Student: What chemical problem does this site on methionine synthase, from a Deltaproteobacteria bacterium, pose?

Tutor: It mixes greasy side chains with exposed strand edges, so a binder must cover nonpolar surface while satisfying backbone hydrogen bonds. All structures and outcomes here are model predictions, untested by experiment.

Student: The target sequence is: MPIPGKLLTTAMAVMPHTDLERALELSTRAAIRGQLEGPIFSMIQRPRGVHLCGNPDWDFLLGLDLDILSLDVYTNAEVFGSYAKGMGRFLDRGAALAWGIVPTNSEPFQQEDLLSLEARLVGLWEALGRRGVDLELILDRGLLSPATCCLANQDVEATVERAFETLVRLSAKLRARYGLSP

The starting binder, our first parent, is: RKDILDRPILVSLRPSEAGDGNVDAEVYSTDPDARYDVEVRRIGALFVITIRDADDPDPDDVLLTLIHVPFN

Predicted structure:
């Protein structure tokens, strides 16, 4: 089954360093975890996905009853080998992974191009394949997303539009690489 | 039906102008004729963003419910 590389799904939080960041600091990790495990979460309409910034307990998130989980694989590529088993089970359940590959901070964004982002993602996928994750499922149930939801650029909307264009072009390039339908 | 997986969209969140800890959401897509309704609810520390096709009269036909989790 072809990868749906035309679909860009993300929550991209474009929030200044302000009052929402303070609200986030007031929440404890235990309170957030309790809400994700609570009955209200199971009542959220499908398809349902989680998007977050950072490097959380990925095994916990991979165990939730989700249809889509967003991963920051630009910043945190090296850690995902440890989660290959959980990622494989997540894909086996019919869920999709959103590979957060396009950096949203100005400096890293300016230092990357389509070839470098492609190489990063393909390298990660091959490493996961060596650890038993079915590459066909990675491609079949893969989505591309921005790496993080935080944008530090002054012109936030232009940055979102560039990230979106980069994602569309990267999707087309990966689909061509693996012989997938446009 | 998996229509959201076949439609390239991006969701942008912004702090609400009221400064009350809520967010506003905006949906971008490659289809200039597409119209989306977006609803944001705050449930504790979570933001639950529900995205619907604005031209679809069925209120139960959700394209995506995205849970934004503010971990650090």

What do L5Y and L13V do to the binder?

Tutor: They are predicted to boost binding and are carried forward. The pose shifts. Loop residue Tyr5 keeps target Leu143, trades Leu7 for Pro4, Leu8 and Thr10, and hydrogen-bonds to Thr9. In the first strand, Val13 pairs backbones with target Val14 instead of Met12. Either change could be responsible.

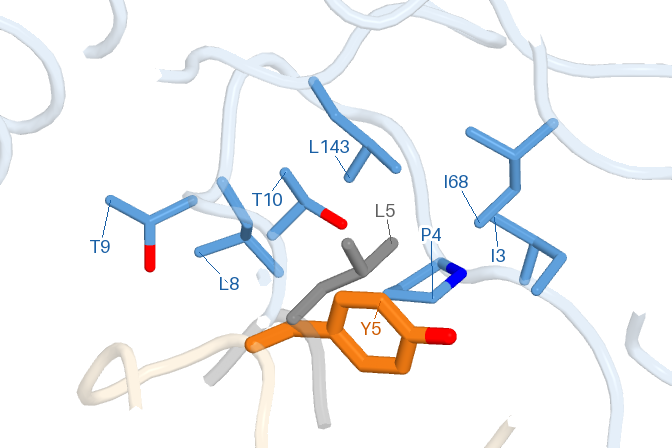
L5Y near target Pro4, Leu8, Thr9 and Leu143, with the old side chain gray, the new orange and target residues blue. The close-ups each come from a single predicted structure, whose polar contacts are dashed; the description keeps to bonds found in a majority of the models.

Student: What about R7Q with I9L?

Tutor: This is expected to be a weaker binder, so the parent stays. Loop position 7 has no steady contact either way. Ile9 packs on target Ala11 and pairs with Met12, whereas Leu9 only grazes the surface. Isoleucine's beta branching may suit this strand better.

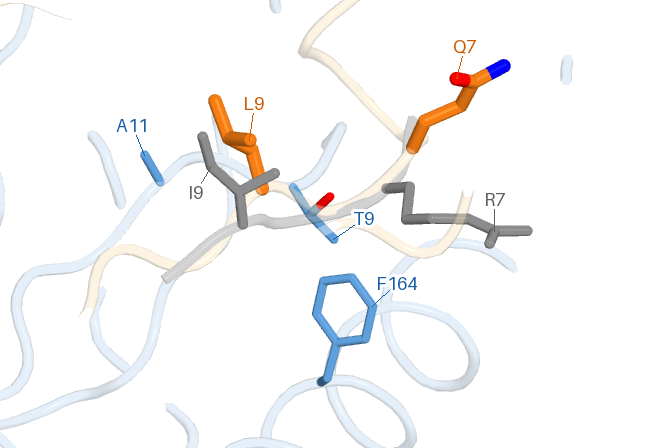
I9L and R7Q, with target Thr9, Ala11 and Phe164.

Student: And Y5R with S12E?

Tutor: The pair is predicted to diminish binding and is dropped. In a shifted pose, Arg5 keeps only target Pro4 of tyrosine's partners, while Glu12 reaches Leu151, beyond serine's light touch on Val14. A charged chain probably replaces the ring poorly on this greasy patch.

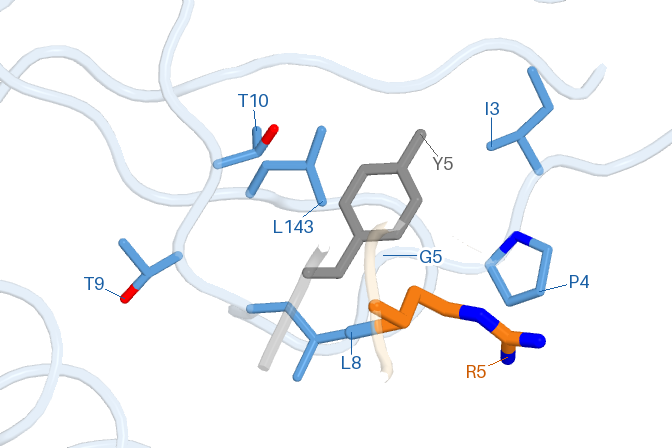
Y5R near target Pro4, Leu8, Thr10 and Leu143.

Student: How do R52Y and V69I fare?

Tutor: The result is expected to be a stronger binder and becomes the parent. In the fifth strand, Ile69 retains target Ile32 and Leu52, adds Val50 and pairs backbones with His51. Its extra carbon plausibly fills nonpolar space. Tyr52, in the fourth strand, gives up arginine's hydrogen bond to target Gln45, so that bond seems dispensable.

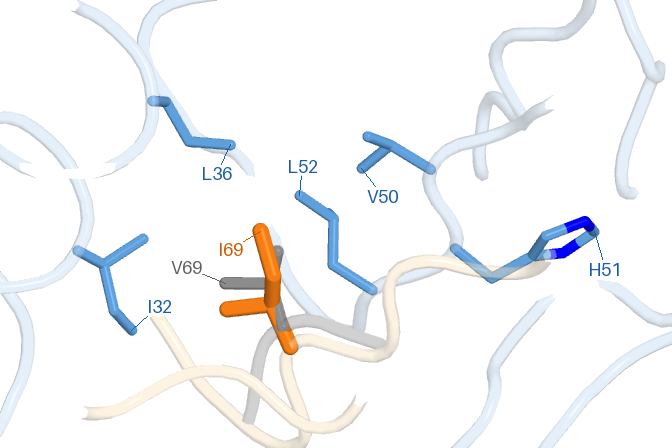
V69I among target Ile32, Val50, His51 and Leu52.

Student: What happens with P8D and S12E?

Tutor: Together they are predicted to boost binding, and both are kept. The pose moves, and Glu12 lies against target Val160, presumably using its nonpolar stem. Loop residue Asp8 loses proline's packing on target Thr9, Phe164 and Val168. Binder Tyr28 gains target Phe164, while Tyr5 exchanges its Thr9 bonds for contact with Ile68. These mixed contacts don't clearly explain the gain.

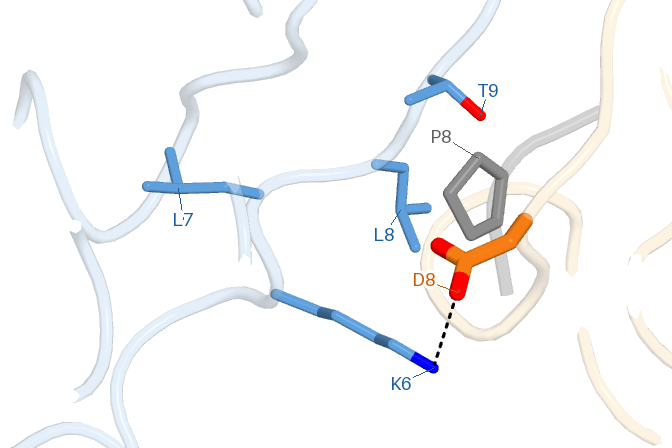
P8D beside target Lys6, Leu7, Leu8 and Thr9.

Student: What of R7Q with Y52R?

Tutor: The model expects a weaker binder, leaving the parent in place. Arg52 recovers its bond to target Gln45, and Gln7 loses a faint touch on Leu8. Elsewhere, binder Glu12 and Tyr28 release target Val160 and Phe164, which may outweigh the restored bond.

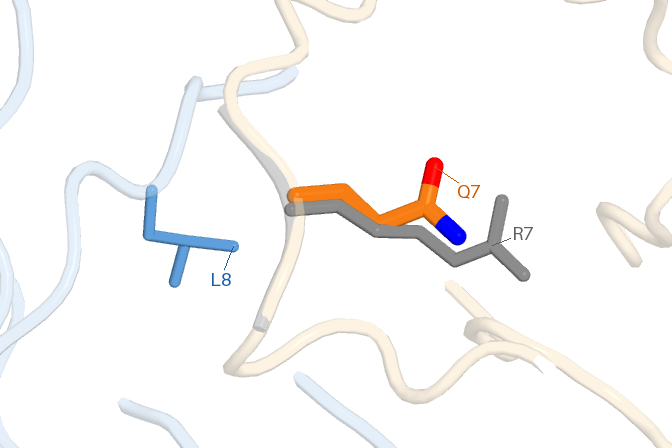
R7Q near target Leu8.

Student: And I69T with F71L?

Tutor: They are predicted to diminish binding and are discarded. Thr69 keeps target Ile32 but loses Val50, Leu52 and the His51 pairing; a hydroxyl probably suits that oily cluster poorly. As the pose shifts, loop position 71 moves from target Thr28 to Leu20 and Ala23.

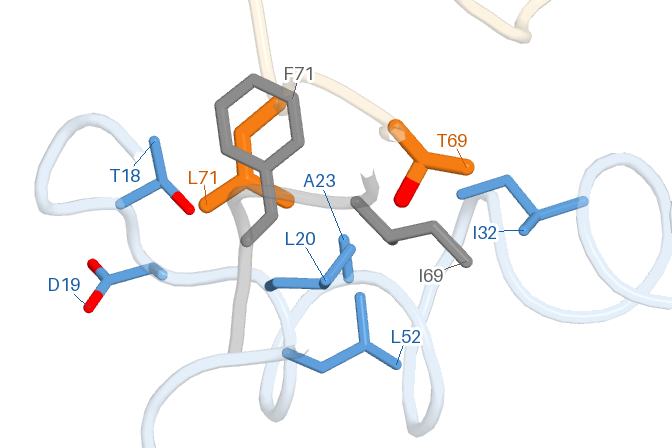
F71L and I69T, with target Leu20, Ala23, Ile32 and Leu52.

Student: What do L10I and L46Q give?

Tutor: They give what is expected to be a weaker binder, so neither stays. Ile10 keeps target Pro146 and Phe164 and adds Leu8 in an altered pose. In the fourth strand, polar Gln46 loses leucine's contact with target Leu36, and binder Ala45 loses its backbone bond to Gln35. That side looks the likelier culprit.

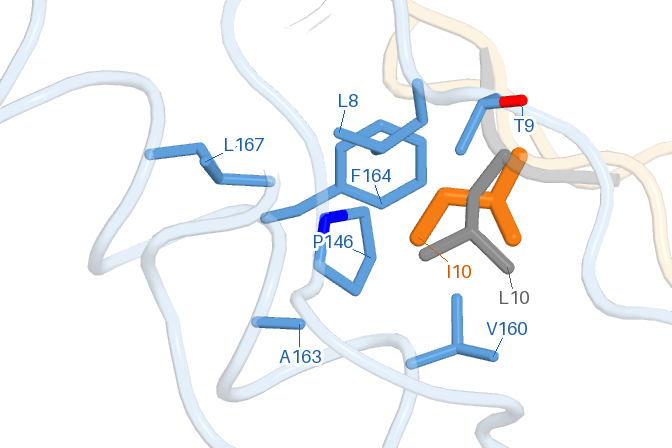
L10I among target Leu8, Pro146, Val160 and Phe164.

Student: What about S29P with L64M?

Tutor: This pair is predicted to diminish binding sharply and is set aside. Both original residues barely meet the target, and the variant has no reliable pose, so contacts cannot explain it. Proline, lacking a backbone NH, might disrupt the binder's second strand.

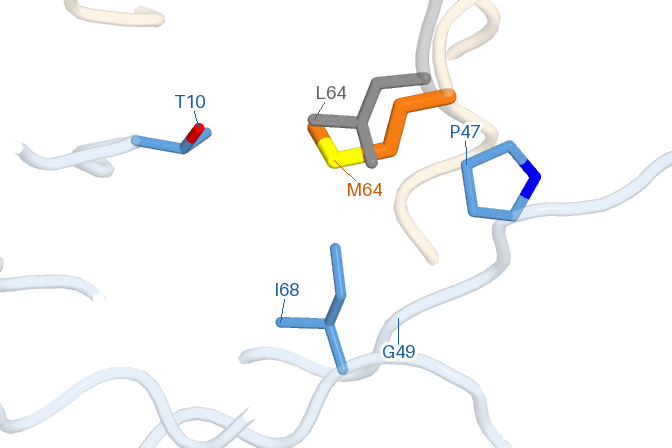
L64M near target Thr10, Pro47, Gly49 and Ile68.

Student: And Y5W with L46S?

Tutor: That is expected to be a much weaker binder, and the parent stands. Trp5 adds target Ala96 and Leu143 to Ile68. Ser46 hydrogen-bonds to target Gln35 but abandons Leu36, and binder Ala45 again loses its bond. A polar contact apparently cannot replace leucine's packing, though tryptophan may share the blame.

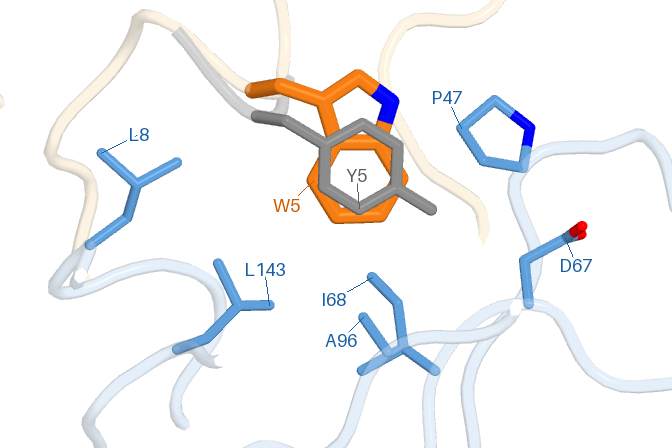
Y5W near target Ile68, Ala96 and Leu143.

Student: How about D8P with Y28R?

Tutor: They are predicted to diminish binding greatly and are not kept. Pro8 regains its old packing. In the second strand, Arg28 forms a salt bridge with target Glu157 but leaves Val160 and Phe164. Since earlier parents tolerate Pro8, uncovering that nonpolar helix face is the more plausible cause.

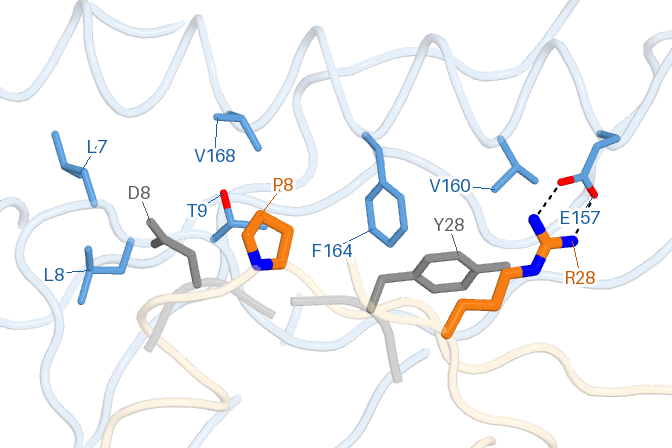
D8P and Y28R, with target Thr9, Glu157, Val160, Phe164 and Val168.

Student: What follows from Y5R and I69V?

Tutor: A weaker binder is expected, so the parent is unchanged. With the pose displaced, Arg5 swaps target Ile68 for Leu143 and a backbone bond to Lys6. Val69 loses target Val50, and both it and binder Ile67 stop pairing with His51. Isoleucine's bulk may help seat this strand.

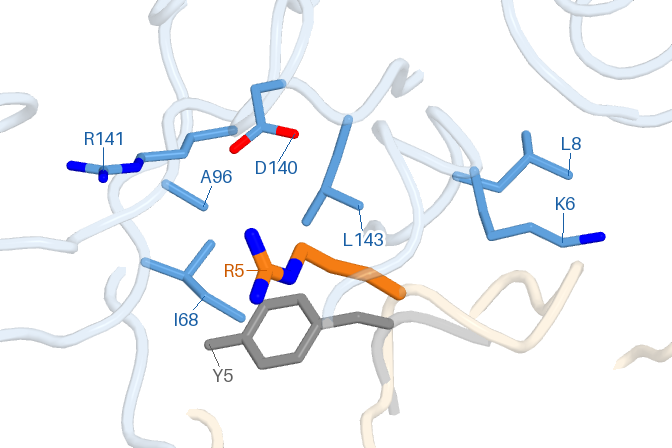
Y5R near target Lys6, Ile68 and Leu143.

Student: And R14V with L46A?

Tutor: These are predicted to diminish binding and are left behind. Position 14, in the first strand, only brushes the target either way. Ala46 seems too short to reach target Gln35 and Leu36; the pose shifts, and binder Ala45 loses its bond, as with glutamine and serine at 46.

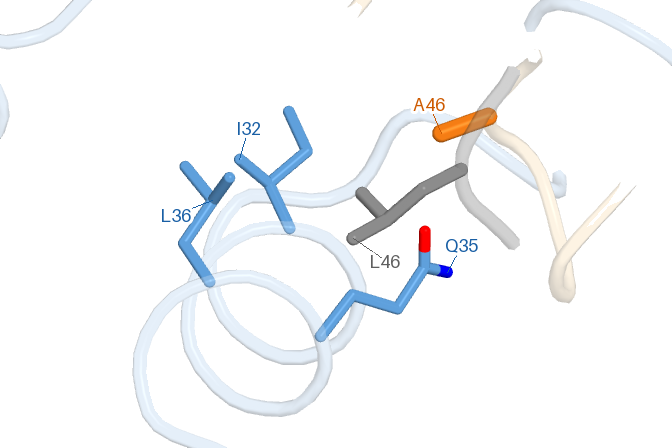
L46A beside target Ile32, Gln35 and Leu36.

Student: What do D8N and I43Y do?

Tutor: The design is expected to be a weaker binder and is passed over. Asn8, like aspartate, hardly touches the target. In the third strand, Tyr43 reaches target Ile40 and Met43, where isoleucine only grazes Gln35. But the pose shifts, costing the binder's Ala45 bond to target Gln35 and its Ile67 bond to His51. The larger ring may push the binder aside.

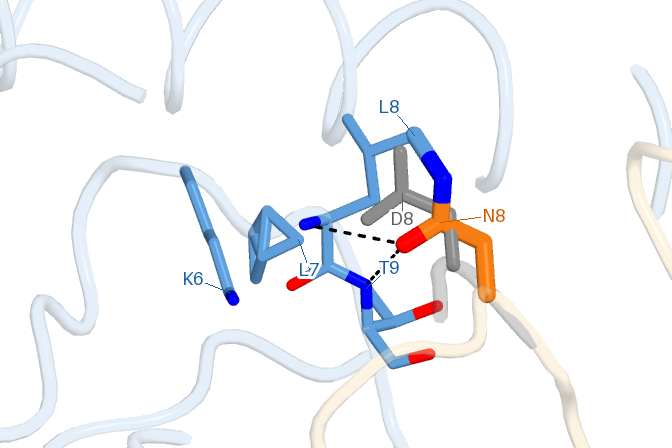
D8N beside target Lys6, Leu7, Leu8 and Thr9.

Student: And D8I with H68V?

Tutor: They are predicted to diminish binding substantially and are not adopted. Ile8 gains packing on target Leu7 and Phe164, while fifth-strand position 68 stays in slight contact. The pose moves, separating binder Tyr28 from target Phe164 and binder Ile69 from target Ile32. Local packing seems to come at the expense of the overall fit.

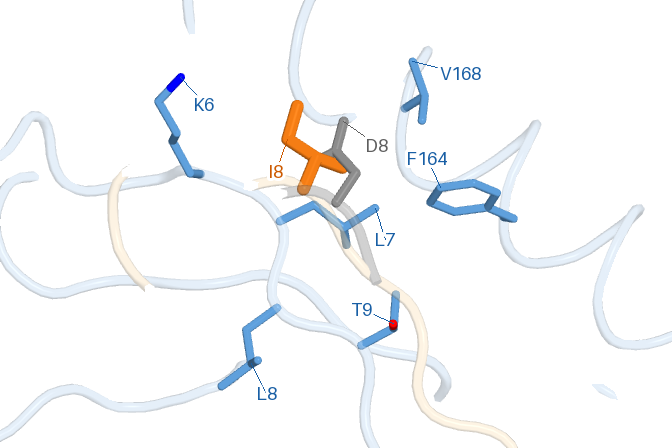
D8I near target Leu7, Leu8, Phe164 and Val168.

Student: Which design is best overall?

Tutor: The parent from round five, carrying L5Y, P8D, S12E, L13V, R52Y and V69I. It is expected to be a much stronger binder than the start, and its interface is confidently modelled.

Its sequence is: RKDIYDRDILVEVRPSEAGDGNVDAEVYSTDPDARYDVEVRRIGALFVITIYDADDPDPDDVLLTLIHIPFN

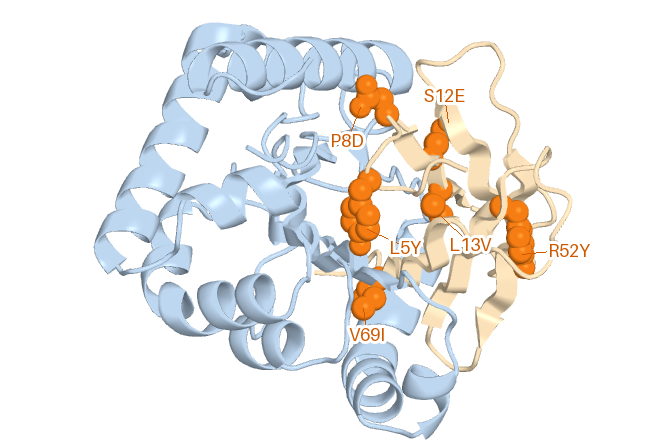
The final complex, with the target pale blue, the binder pale orange and the changed side chains as orange spheres.

Student: So what does this target want?

Tutor: The predictions favor two paired strands. Binder residues 9, 11 and 13 bond to the backbone of target Thr10, Met12 and Val14, while 65, 67 and 69 follow target Pro47, Gly49 and His51.

Around them, they favor fitted nonpolar side chains: binder Ile67 and Ile69 on the cluster around target Val50, Leu46 on target Leu36, Leu10 and Tyr28 on target Phe164, and Tyr5 on target Ile68. Binder Asp8 and Glu12 work as a pair.

Since changes always come in twos, individual credit remains an inference. Still, the predictions argue against smaller or polar residues at binder 46 and 69, arginine at 5 or 28, proline at 29, and trading nonpolar packing for a lone hydrogen bond or salt bridge.